# Reading a Helical Interface on a Sigma Factor

Start with an arginine. It stands on a helix of the target, offering a positive charge at one end of a surface that is otherwise lined with alanines, leucines, a tyrosine and a cysteine. Any binder that settles here has to deal with both the charge and the greasy stretch beside it.

The target is an RNA polymerase sigma factor of the sigma-70 family from Selenomonas, perhaps only one domain of it. Sigma factors guide RNA polymerase to promoters. The binder is a small helical protein. All structures and binding effects described here come from a prediction model; none was tested in a laboratory.

Target sequence: MSPYNQLDKAAEDALIARAARHDAAASHQLYHYYHALLAKEAHQRYLAAAGLRDEAEGIAGLAFAEAIAAYDATRGVHFAAFLQHRVKMALYTAFCRLRRYLRRTSHPDQDCTADGSLWDLLPDSAPIPEAQLCRRQQLRQAIHCLTAKEKAVLCLIYLYGLPQTTIAARLHVTRQAISKLHRQSLQKMRQLL

Starting binder sequence: SERLPEMWKIIWEFLEIVDDDELTFAEAIERFLDASDRFLELLEDPEHRRRIEFYVDRAKEVAALPDSPETLRRFKEKVEQVAFTAIEIVQAME

Backbone model:
């Protein structure tokens, strides 16, 4: 049962299949069922704060149409969950593209991924010899081999400039545990570079 | 004041969820939802709450998918995003 209508899965899958073949009545019925979900996602506060308010409903609508075309009923995922995921990802992608653009023009670091934070520690890209490009790819691979705790310690030390004693106090762990994580992270980086 | 130490403690909990190779998908979800609710209760700034809620929602989307080793890996990636967003926010509050 979908949380957004009274159809069983088989009936909803048939309706989605009709909409995927460009049946306008099926598409309108699905929109009727799911427009509240689309509106909820498009009206998330982070989108308005980023200046995407006017575009968000259009982005969600496009994601809805794409979800109808892409849905595979045989994968065992209900359409409501599949749709919500695609709508959220489309809106998040637009937010990330806008945030990246704003970072270039205003220079505040808004990258919130663990890997993104560690990218600030890497040499900036300019046209470079192939050997230096290969080294940057090796560094990216080495960062992916670190545990989340190791990445956090590296970020706190090198991006935020905190002493190990401060890091230990904040995280409620011993200084020795922080020193161990730091040494392990550096050892992994050296082995992969 | 007292909120900052608790926020850092919860950040460590997020990192532990990502790094604990022995957690089942159900256990990881349970710990994450509890920790994220507690973290959000400590945030007063609406922009900070909105940023954390965005990444928490990404993790919840993965939590709704069928249990598999790939789904657990994707879930942990989303939890890590929450953790590093939280670090950025809390570090800026210091």
């Amino acid at each position: 049962m979908s949380p957004y209508n009274q159809l069983d899965k088989a009936a909803e899958d048939a309706l989605i299949a009709r909409a995927a073949r460009h049946d306008a009545a099926a598409s309108h019925q699905l929109y009727h069922y799911y427009h509240a979900l689309l509106a909820k996602e498009a009206h998330q506060r982070y989108l308005a704060a980023a200046g995407l308010r006017d575009e968000a409903e259009g982005i969600a609508g496009l994601a809805f149409a794409e979800a109808i075309a892409a849905y595979d009923a045989t994968r065992g995922v209900h359409f409501a969950a599949f749709l919500q995921h695609r709508v959220k990802m489309a809106l998040y992608t637009a937010f990330c593209r806008l945030r990246r653009y704003l970072r270039r023009t205003s220079h505040p670091d808004q990258d919130c991924t663990a890997d993104g934070s560690l990218w600030d520690l890497l040499p900036d890209s300019a046209p470079i010899p192939e050997a230096q490009l290969c080294r940057r790819q090796q560094l990216r691979q080495a960062i992916h081999c670190l545990t989340a705790k190791e990445k956090a310690v590296l970020c706190l030390i090198y991006l935020y400039g905190l002493p190990q004693t401060t890091i230990a106090a904040r995280l409620h762990v011993t200084r020795q545990a922080i020193s161990k994580l730091h040494r392990q992270s550096l050892q992994k980086m050296r082995q992969l570079l | 004041s007292e909120r900052l130490p608790e926020m850092w403690k919860i950040i460590w909990e997020f990192l532990e969820i990502v790094d604990d190779d022995e957690l089942t998908f159900a256990e990881a979800i349970e710990r994450f939802l509890d920790a994220s609710d507690r973290f959000l209760e400590l945030l007063e700034d609406p922009e900070h709450r909105r940023r954390i809620e965005f990444y928490v929602d990404r993790a919840k989307e993965v939590a709704a998918l069928p249990d598999s080793p790939e789904t657990l890996r994707r879930f942990k990636e989303k939890v890590e995003q929450v953790a590093f967003t939280a670090i950025e926010i809390v570090q800026a509050m210091e």

The arginine is the target's Arg170. In the starting model, the binder's Trp8, Gln91 and Glu94 reach it. The binder's helices 1 and 4 make the interface, and the starting design is the first baseline. Each step changes the current baseline, and a mutation is kept only if the result is predicted to be better.

## The Phe84 pocket and the Trp12 face

Step 1. Does Phe84→Tyr improve binding, or is it a liability? Phe84, on the binder's helix 4, packs against the target's Ala114, Lys151, Ala152 and Cys155.

Prediction: it's a liability, and the baseline stays. The binder shifts, and Tyr84 keeps only Ala152. A likely reason is that the added hydroxyl is poorly suited to a mostly nonpolar pocket.

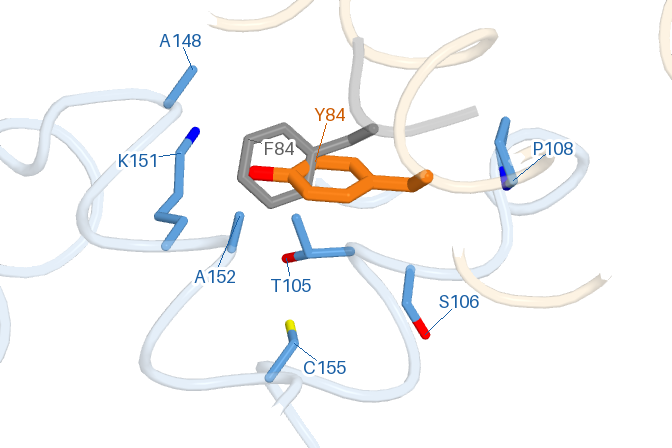
Phe84→Tyr near the target's Ala148, Lys151, Ala152 and Cys155, with the old side chain gray, the new one orange and target residues blue. The close-ups each come from a single predicted structure, whose polar contacts are dashed; the discussion ignores those that don't recur across predictions.

Step 2. I wonder if you could help me understand the effect of Trp12→Ala on how well the binder recognises the target. Trp12, on helix 1, lies against the target's Lys149, Leu171 and Val173.

Prediction: recognition suffers severely, so Trp12 stays. The model finds no placement it trusts. Alanine is far smaller than tryptophan, so the loss of a broad aromatic surface probably matters.

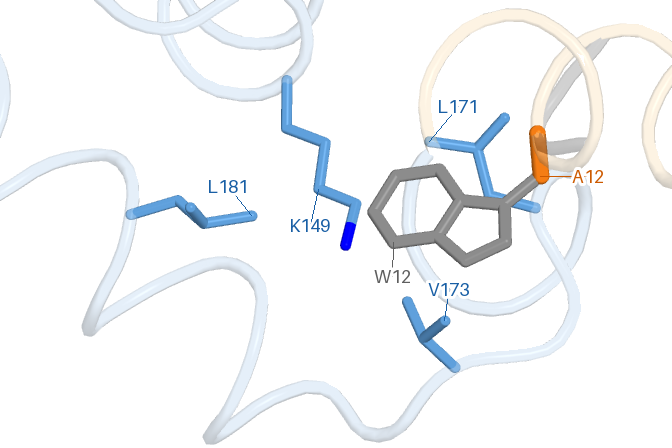
Trp12→Ala, laid onto the earlier pose, beside the target's Lys149, Leu171, Val173 and Leu181.

Step 3. Would you expect Arg50→Asp, Glu80→Lys and Gln81→Lys together to destabilise the binder–target complex? Arg50, on helix 3, has no steady target contact. On helix 4, Glu80 touches Ala114 and Ala148 and forms a salt bridge with the target's Lys151, while Gln81 packs on Thr113.

Prediction: yes, the complex is likely destabilised, and strongly; none of the three is kept. No reliable pose remains. Lysine at 80 would put like charges together at Lys151, a plausible problem, but the step can't separate the three mutations.

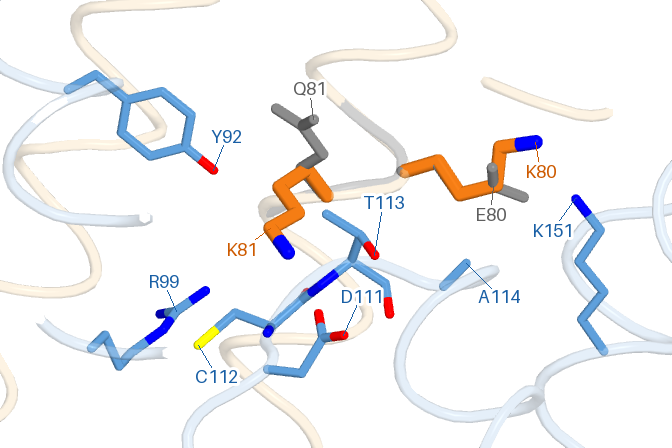
Gln81→Lys and Glu80→Lys, laid onto the earlier pose, near the target's Asp111, Thr113, Ala114 and Lys151.

## The Arg170 corner and the outer loop

Step 4. Do Trp8→Gly, Glu88→His and Gln91→Glu together improve binding, or are they a liability? Trp8, on helix 1, packs on the target's Leu156, Arg170 and Leu171. On helix 4, Glu88 makes only slight contact with Cys112 and Tyr160, while Gln91 packs on Tyr160 and hydrogen-bonds to Arg170.

Prediction: the set improves binding, and all three mutations enter the baseline. Gly8 now only grazes Arg170 and Leu171, His88 hydrogen-bonds to Tyr160, and Glu91 forms a salt bridge with Arg170. The pose shifts, bringing Ile11 onto Leu171, Trp12 onto Leu181 and Leu15 onto Lys149. Opposite charges at Glu91 and Arg170 may help, but the credit can't be divided.

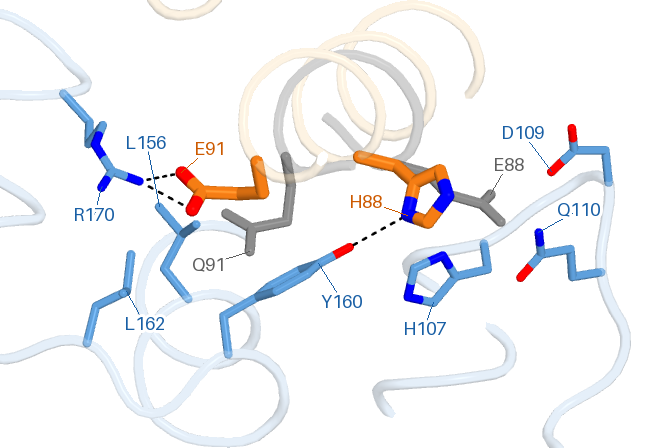
Glu88→His and Gln91→Glu near the target's Leu156, Tyr160, Leu162 and Arg170.

Step 5. How does Glu44→Arg affect the way the binder recognises the target? Glu44 sits in a binder loop with no steady target contact.

Prediction: recognition looks essentially the same, and Glu44 stays. Arg44 finds no steady contact either, so even a reversed charge appears to matter little this far from the interface.

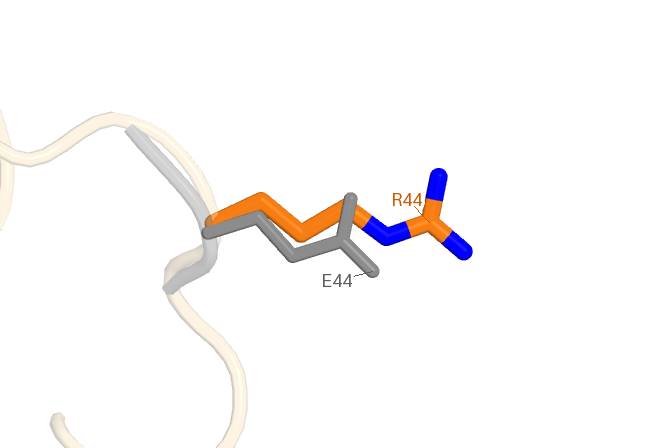
Glu44→Arg, with the old binder laid onto the new pose and no target residue close enough to be drawn.

Step 6. Would you expect Glu16→Tyr, Asp19→Gly and Phe84→Thr together to destabilise the complex? On helix 1, Glu16 packs on the target's Lys149, and Asp19 packs on Thr147 and Ala148 while its side chain hydrogen-bonds to the backbone of Ala148 and Lys149. Phe84 now rests on Lys151, Ala152 and Cys155.

Prediction: yes, the complex is likely destabilised by a wide margin, and the baseline is unchanged. The model offers no dependable pose. Glycine has no side chain to replace Asp19's hydrogen bonds, and threonine is smaller than phenylalanine, but the individual effects remain unresolved.

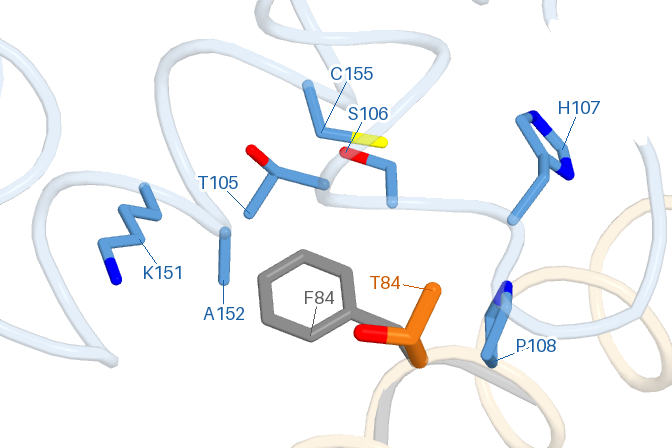
Phe84→Thr, laid onto the earlier pose, near the target's Pro108, Lys151, Ala152 and Cys155.

## From His172 to Tyr160

Step 7. Does Lys9→Arg improve binding, or is it a liability? Lys9, on helix 1, packs on the target's His172.

Prediction: neither; it's neutral, and Lys9 stays. The pose moves somewhat, yet Arg9 still packs on His172. Both side chains are long and positively charged, which probably explains the small effect.

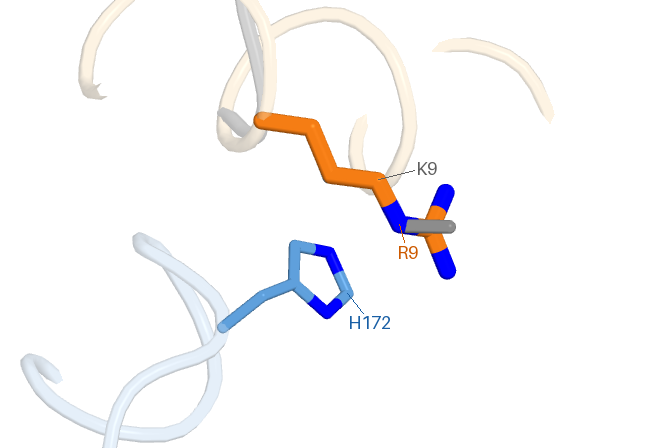
Lys9→Arg beside the target's His172, with the old binder laid onto the new pose.

Step 8. What does Phe84→Asn do to the binder's recognition of the target? Phe84 still packs on Lys151, Ala152 and Cys155.

Prediction: recognition suffers greatly, and Phe84 stays. The pose shifts until Asn84 has only a marginal contact with the target's Asp54. Asparagine is smaller and polar, so it likely cannot replace the ring's nonpolar surface.

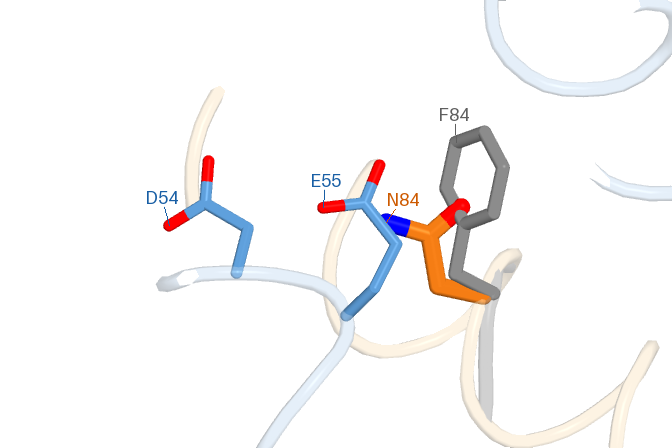
Phe84→Asn near the target's Asp54 and Glu55, with the old binder laid onto the new pose.

Step 9. Would you expect Glu91→Tyr to destabilise the complex? Glu91 packs on the target's Leu156 and Tyr160 and pairs its charge with Arg170.

Prediction: no, complex stability likely stays the same, and Glu91 remains. Tyr91 packs on Leu156, Leu162 and Arg170. Nearby, Ile87 and Ala92 gain Tyr160, while Ile11 loses Leu171. Aromatic packing seems to offset the lost charge pair.

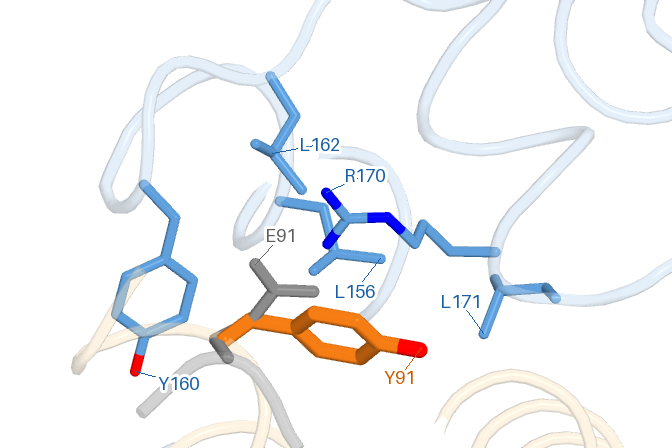
Glu91→Tyr near the target's Leu156, Tyr160, Leu162, Arg170 and Leu171.

## Helix 1 at Ala148, and the helix 4 pocket

Step 10. Do Ile11→Val, Asp19→Asn and Glu91→Asn together improve binding, or are they a liability? Ile11 packs on the target's Leu171. Asp19 touches Thr147 and Ala148 and hydrogen-bonds to the backbone of Ala148 and Lys149. Glu91 packs on Leu156 and Tyr160 and forms the salt bridge with Arg170.

Prediction: they're a serious liability together, and none is kept. Val11 holds Leu171, while Asn19 keeps the backbone hydrogen bond to Ala148 and packs on Lys149. Asn91 packs on Tyr160 and hydrogen-bonds to Arg170. Losing two negative charges may weaken the fit, but the surviving contacts don't fully explain so large a drop.

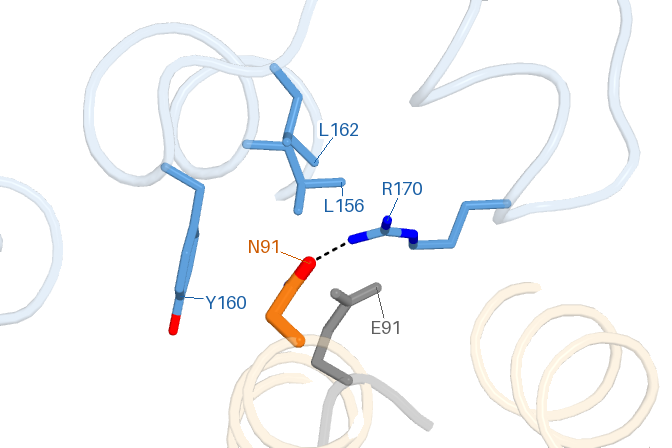
Glu91→Asn near the target's Leu156, Tyr160, Leu162 and Arg170.

Step 11. Can you help me understand how Val18→Arg affects recognition of the target? Val18, on helix 1, packs on the target's Ala148.

Prediction: recognition suffers heavily, and Val18 stays. No credible pose emerges. A long, charged side chain probably doesn't suit the space where a compact nonpolar one met alanine.

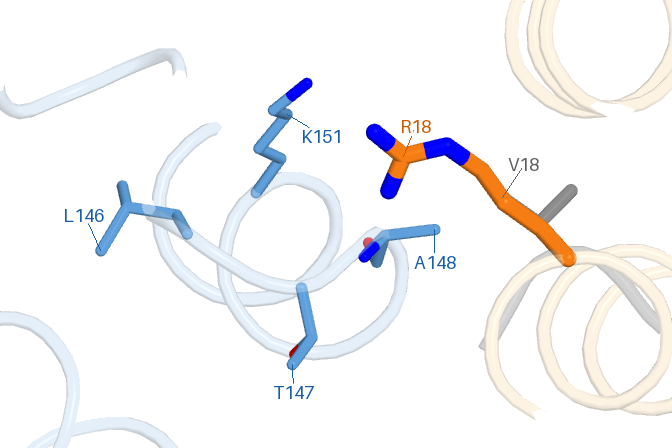
Val18→Arg, laid onto the earlier pose, near the target's Leu146, Thr147, Ala148 and Lys151.

Step 12. Would you expect Lys9→Thr to destabilise the complex? Lys9 packs on His172, as before.

Prediction: no, stability likely stays about the same, and the baseline keeps Lys9. The pose shifts and Thr9 only brushes His172. Neither the length nor the charge of lysine seems essential here.

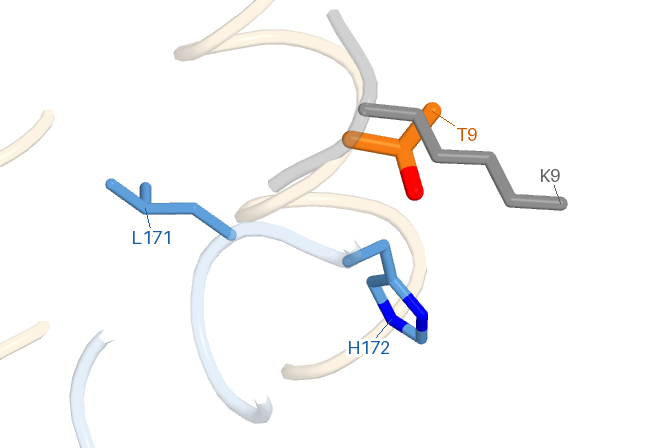
Lys9→Thr near the target's Leu171 and His172.

Step 13. Does Phe84→Tyr improve binding in the newer baseline, or is it a liability? This repeats the first mutation, now alongside Gly8, His88 and Glu91. Phe84 packs on Lys151, Ala152 and Cys155.

Prediction: it's a liability, and Phe84 stays. The pose shifts and Tyr84 again holds only Ala152, consistent with a hydroxyl fitting poorly in this setting.

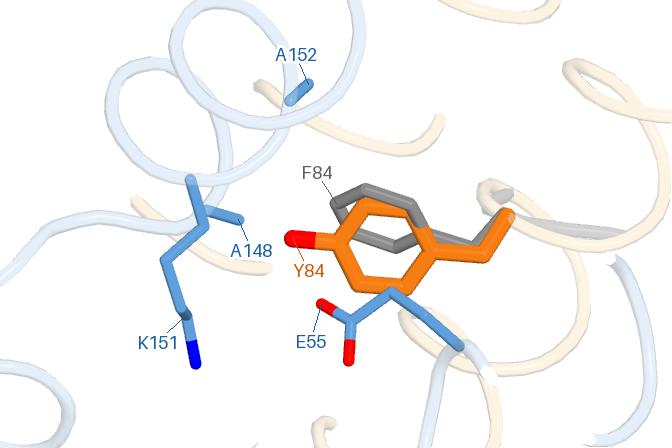
Phe84→Tyr near the target's Glu55, Ala148, Lys151 and Ala152, with the old binder laid onto the new pose.

## Lys151, the pocket again, and the tail

Step 14. How does Glu80→Asp change the way the binder recognises the target? Glu80 packs on the target's Ala148 and forms a salt bridge with Lys151.

Prediction: recognition suffers markedly, and Glu80 stays. The binder adopts a different pose, with Asp80 packing on and hydrogen-bonding to the target's Tyr92. Aspartate has the same charge but a shorter side chain, so reach may be what Lys151 requires.

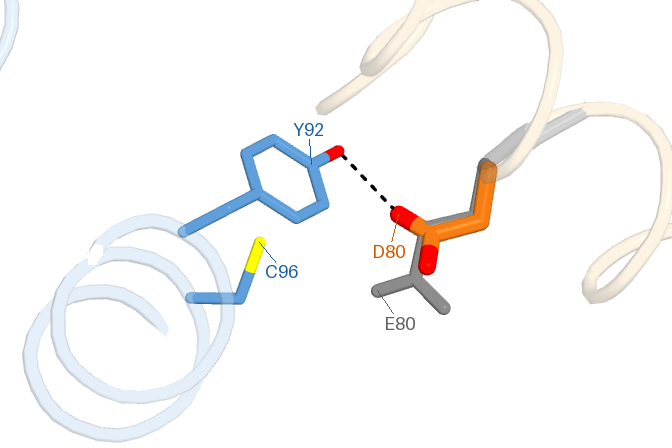
Glu80→Asp near the target's Tyr92 and Cys96, with the old binder laid onto the new pose.

Step 15. Would you expect Phe84→Arg to destabilise the complex? The baseline Phe84 packs on Lys151, Ala152 and Cys155.

Prediction: yes, the complex is likely destabilised, and Phe84 stays. The pose shifts and Arg84 merely skims Gly116. Arginine is long enough, but its charge is a likely mismatch for a pocket that includes Lys151.

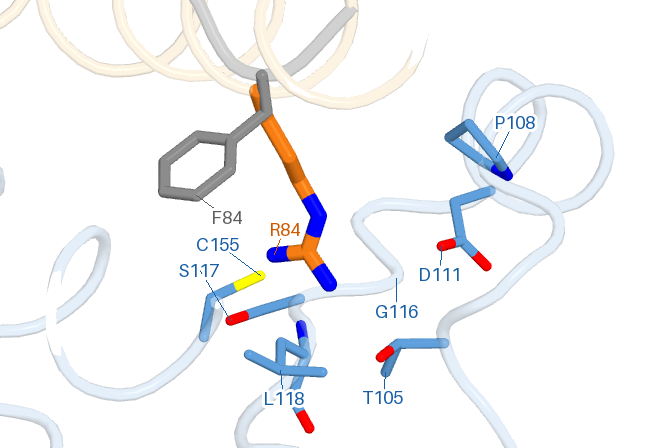
Phe84→Arg near the target's Pro108, Asp111, Gly116, Ser117 and Cys155.

Step 16. Do Gly8→Ser, Glu16→Phe and Phe84→Tyr together improve binding, or are they a liability? Gly8 lightly touches Arg170 and Leu171, Glu16 packs on Lys149, and Phe84 fills its usual pocket.

Prediction: the combination is a severe liability, and nothing is kept. No confident placement is found. Phe84→Tyr alone is also predicted to be harmful, though less so; how the other two contribute is unknown.

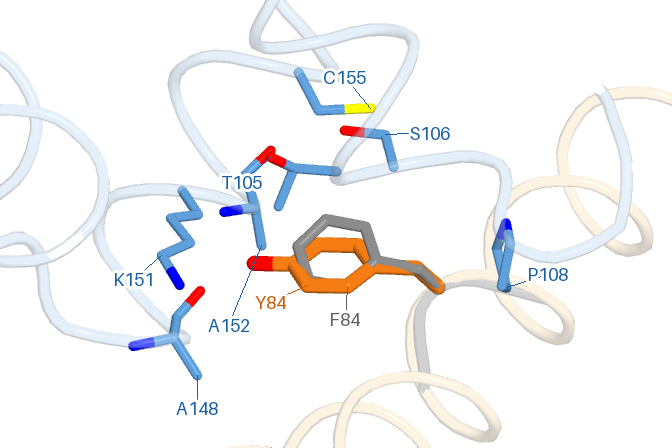
Phe84→Tyr, laid onto the earlier pose, near the target's Ala148, Lys151, Ala152 and Cys155.

Step 17. What effect does Glu94→Gln have on recognition of the target? Glu94, in the tail after helix 4, packs on the target's Arg170.

Prediction: recognition improves, and Gln94 joins the baseline. The pose shifts, but Gln94 still packs on Arg170. The mutation removes a negative charge, yet the contacts at this position don't explain the gain.

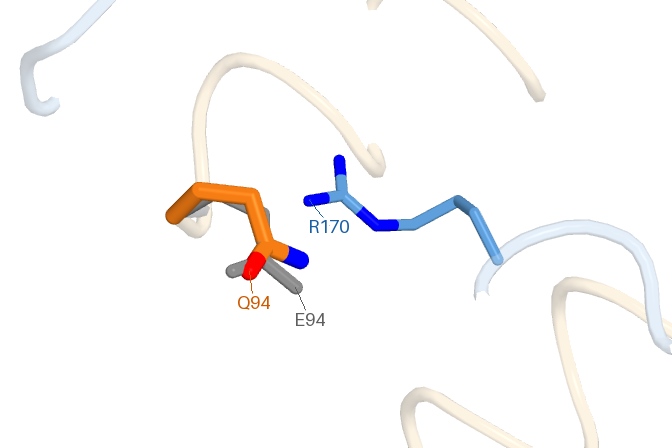
Glu94→Gln beside the target's Arg170, with the old binder laid onto the new pose.

## The whole interface

The best design overall carries Trp8→Gly, Glu88→His, Gln91→Glu and Glu94→Gln, and is predicted to be far better than the start.

Final binder sequence: SERLPEMGKIIWEFLEIVDDDELTFAEAIERFLDASDRFLELLEDPEHRRRIEFYVDRAKEVAALPDSPETLRRFKEKVEQVAFTAIHIVEAMQ

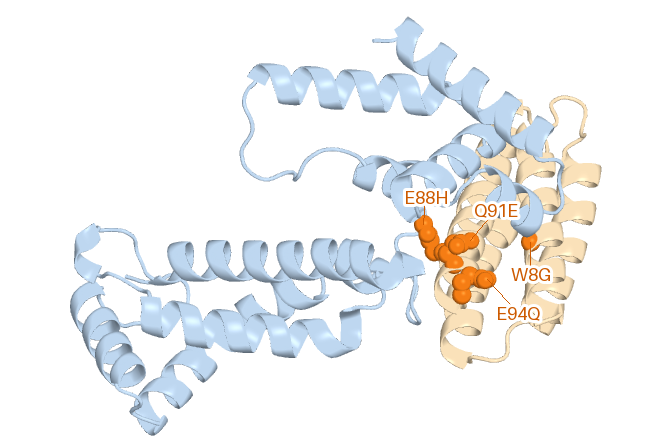
The whole final complex, with the target pale blue, the binder pale orange and the side chains that differ from the start shown as orange spheres.

## What this target wants from a binder

The predictions favor a broad aromatic side chain at 12, against Lys149, Leu171, Val173 and Leu181, and a compact nonpolar one at 18, against Ala148. Position 84 wants phenylalanine: tyrosine, asparagine and arginine are each predicted to be worse on their own, and threonine appears only in a failed combination. Position 80 favors glutamate, with both the charge and the reach to meet Lys151.

Around Arg170, glutamate at 91 works in the best design, but tyrosine is predicted to do about as well, so a charge pair is not the only option. Glutamine is favored over glutamate at 94. Glycine at 8 and histidine at 88 arrive together with Glu91, so their separate value is unknown.

Keeping Asp19, which hydrogen-bonds to the target's backbone, and Glu16, which faces Lys149, is sensible but less certain, since both change only in company. Positions 9 and 44 tolerate the substitutions tried. What the predictions advise against is shrinking Trp12, putting a long charged side chain at 18, shortening Glu80, or placing polar or charged groups in the Phe84 pocket.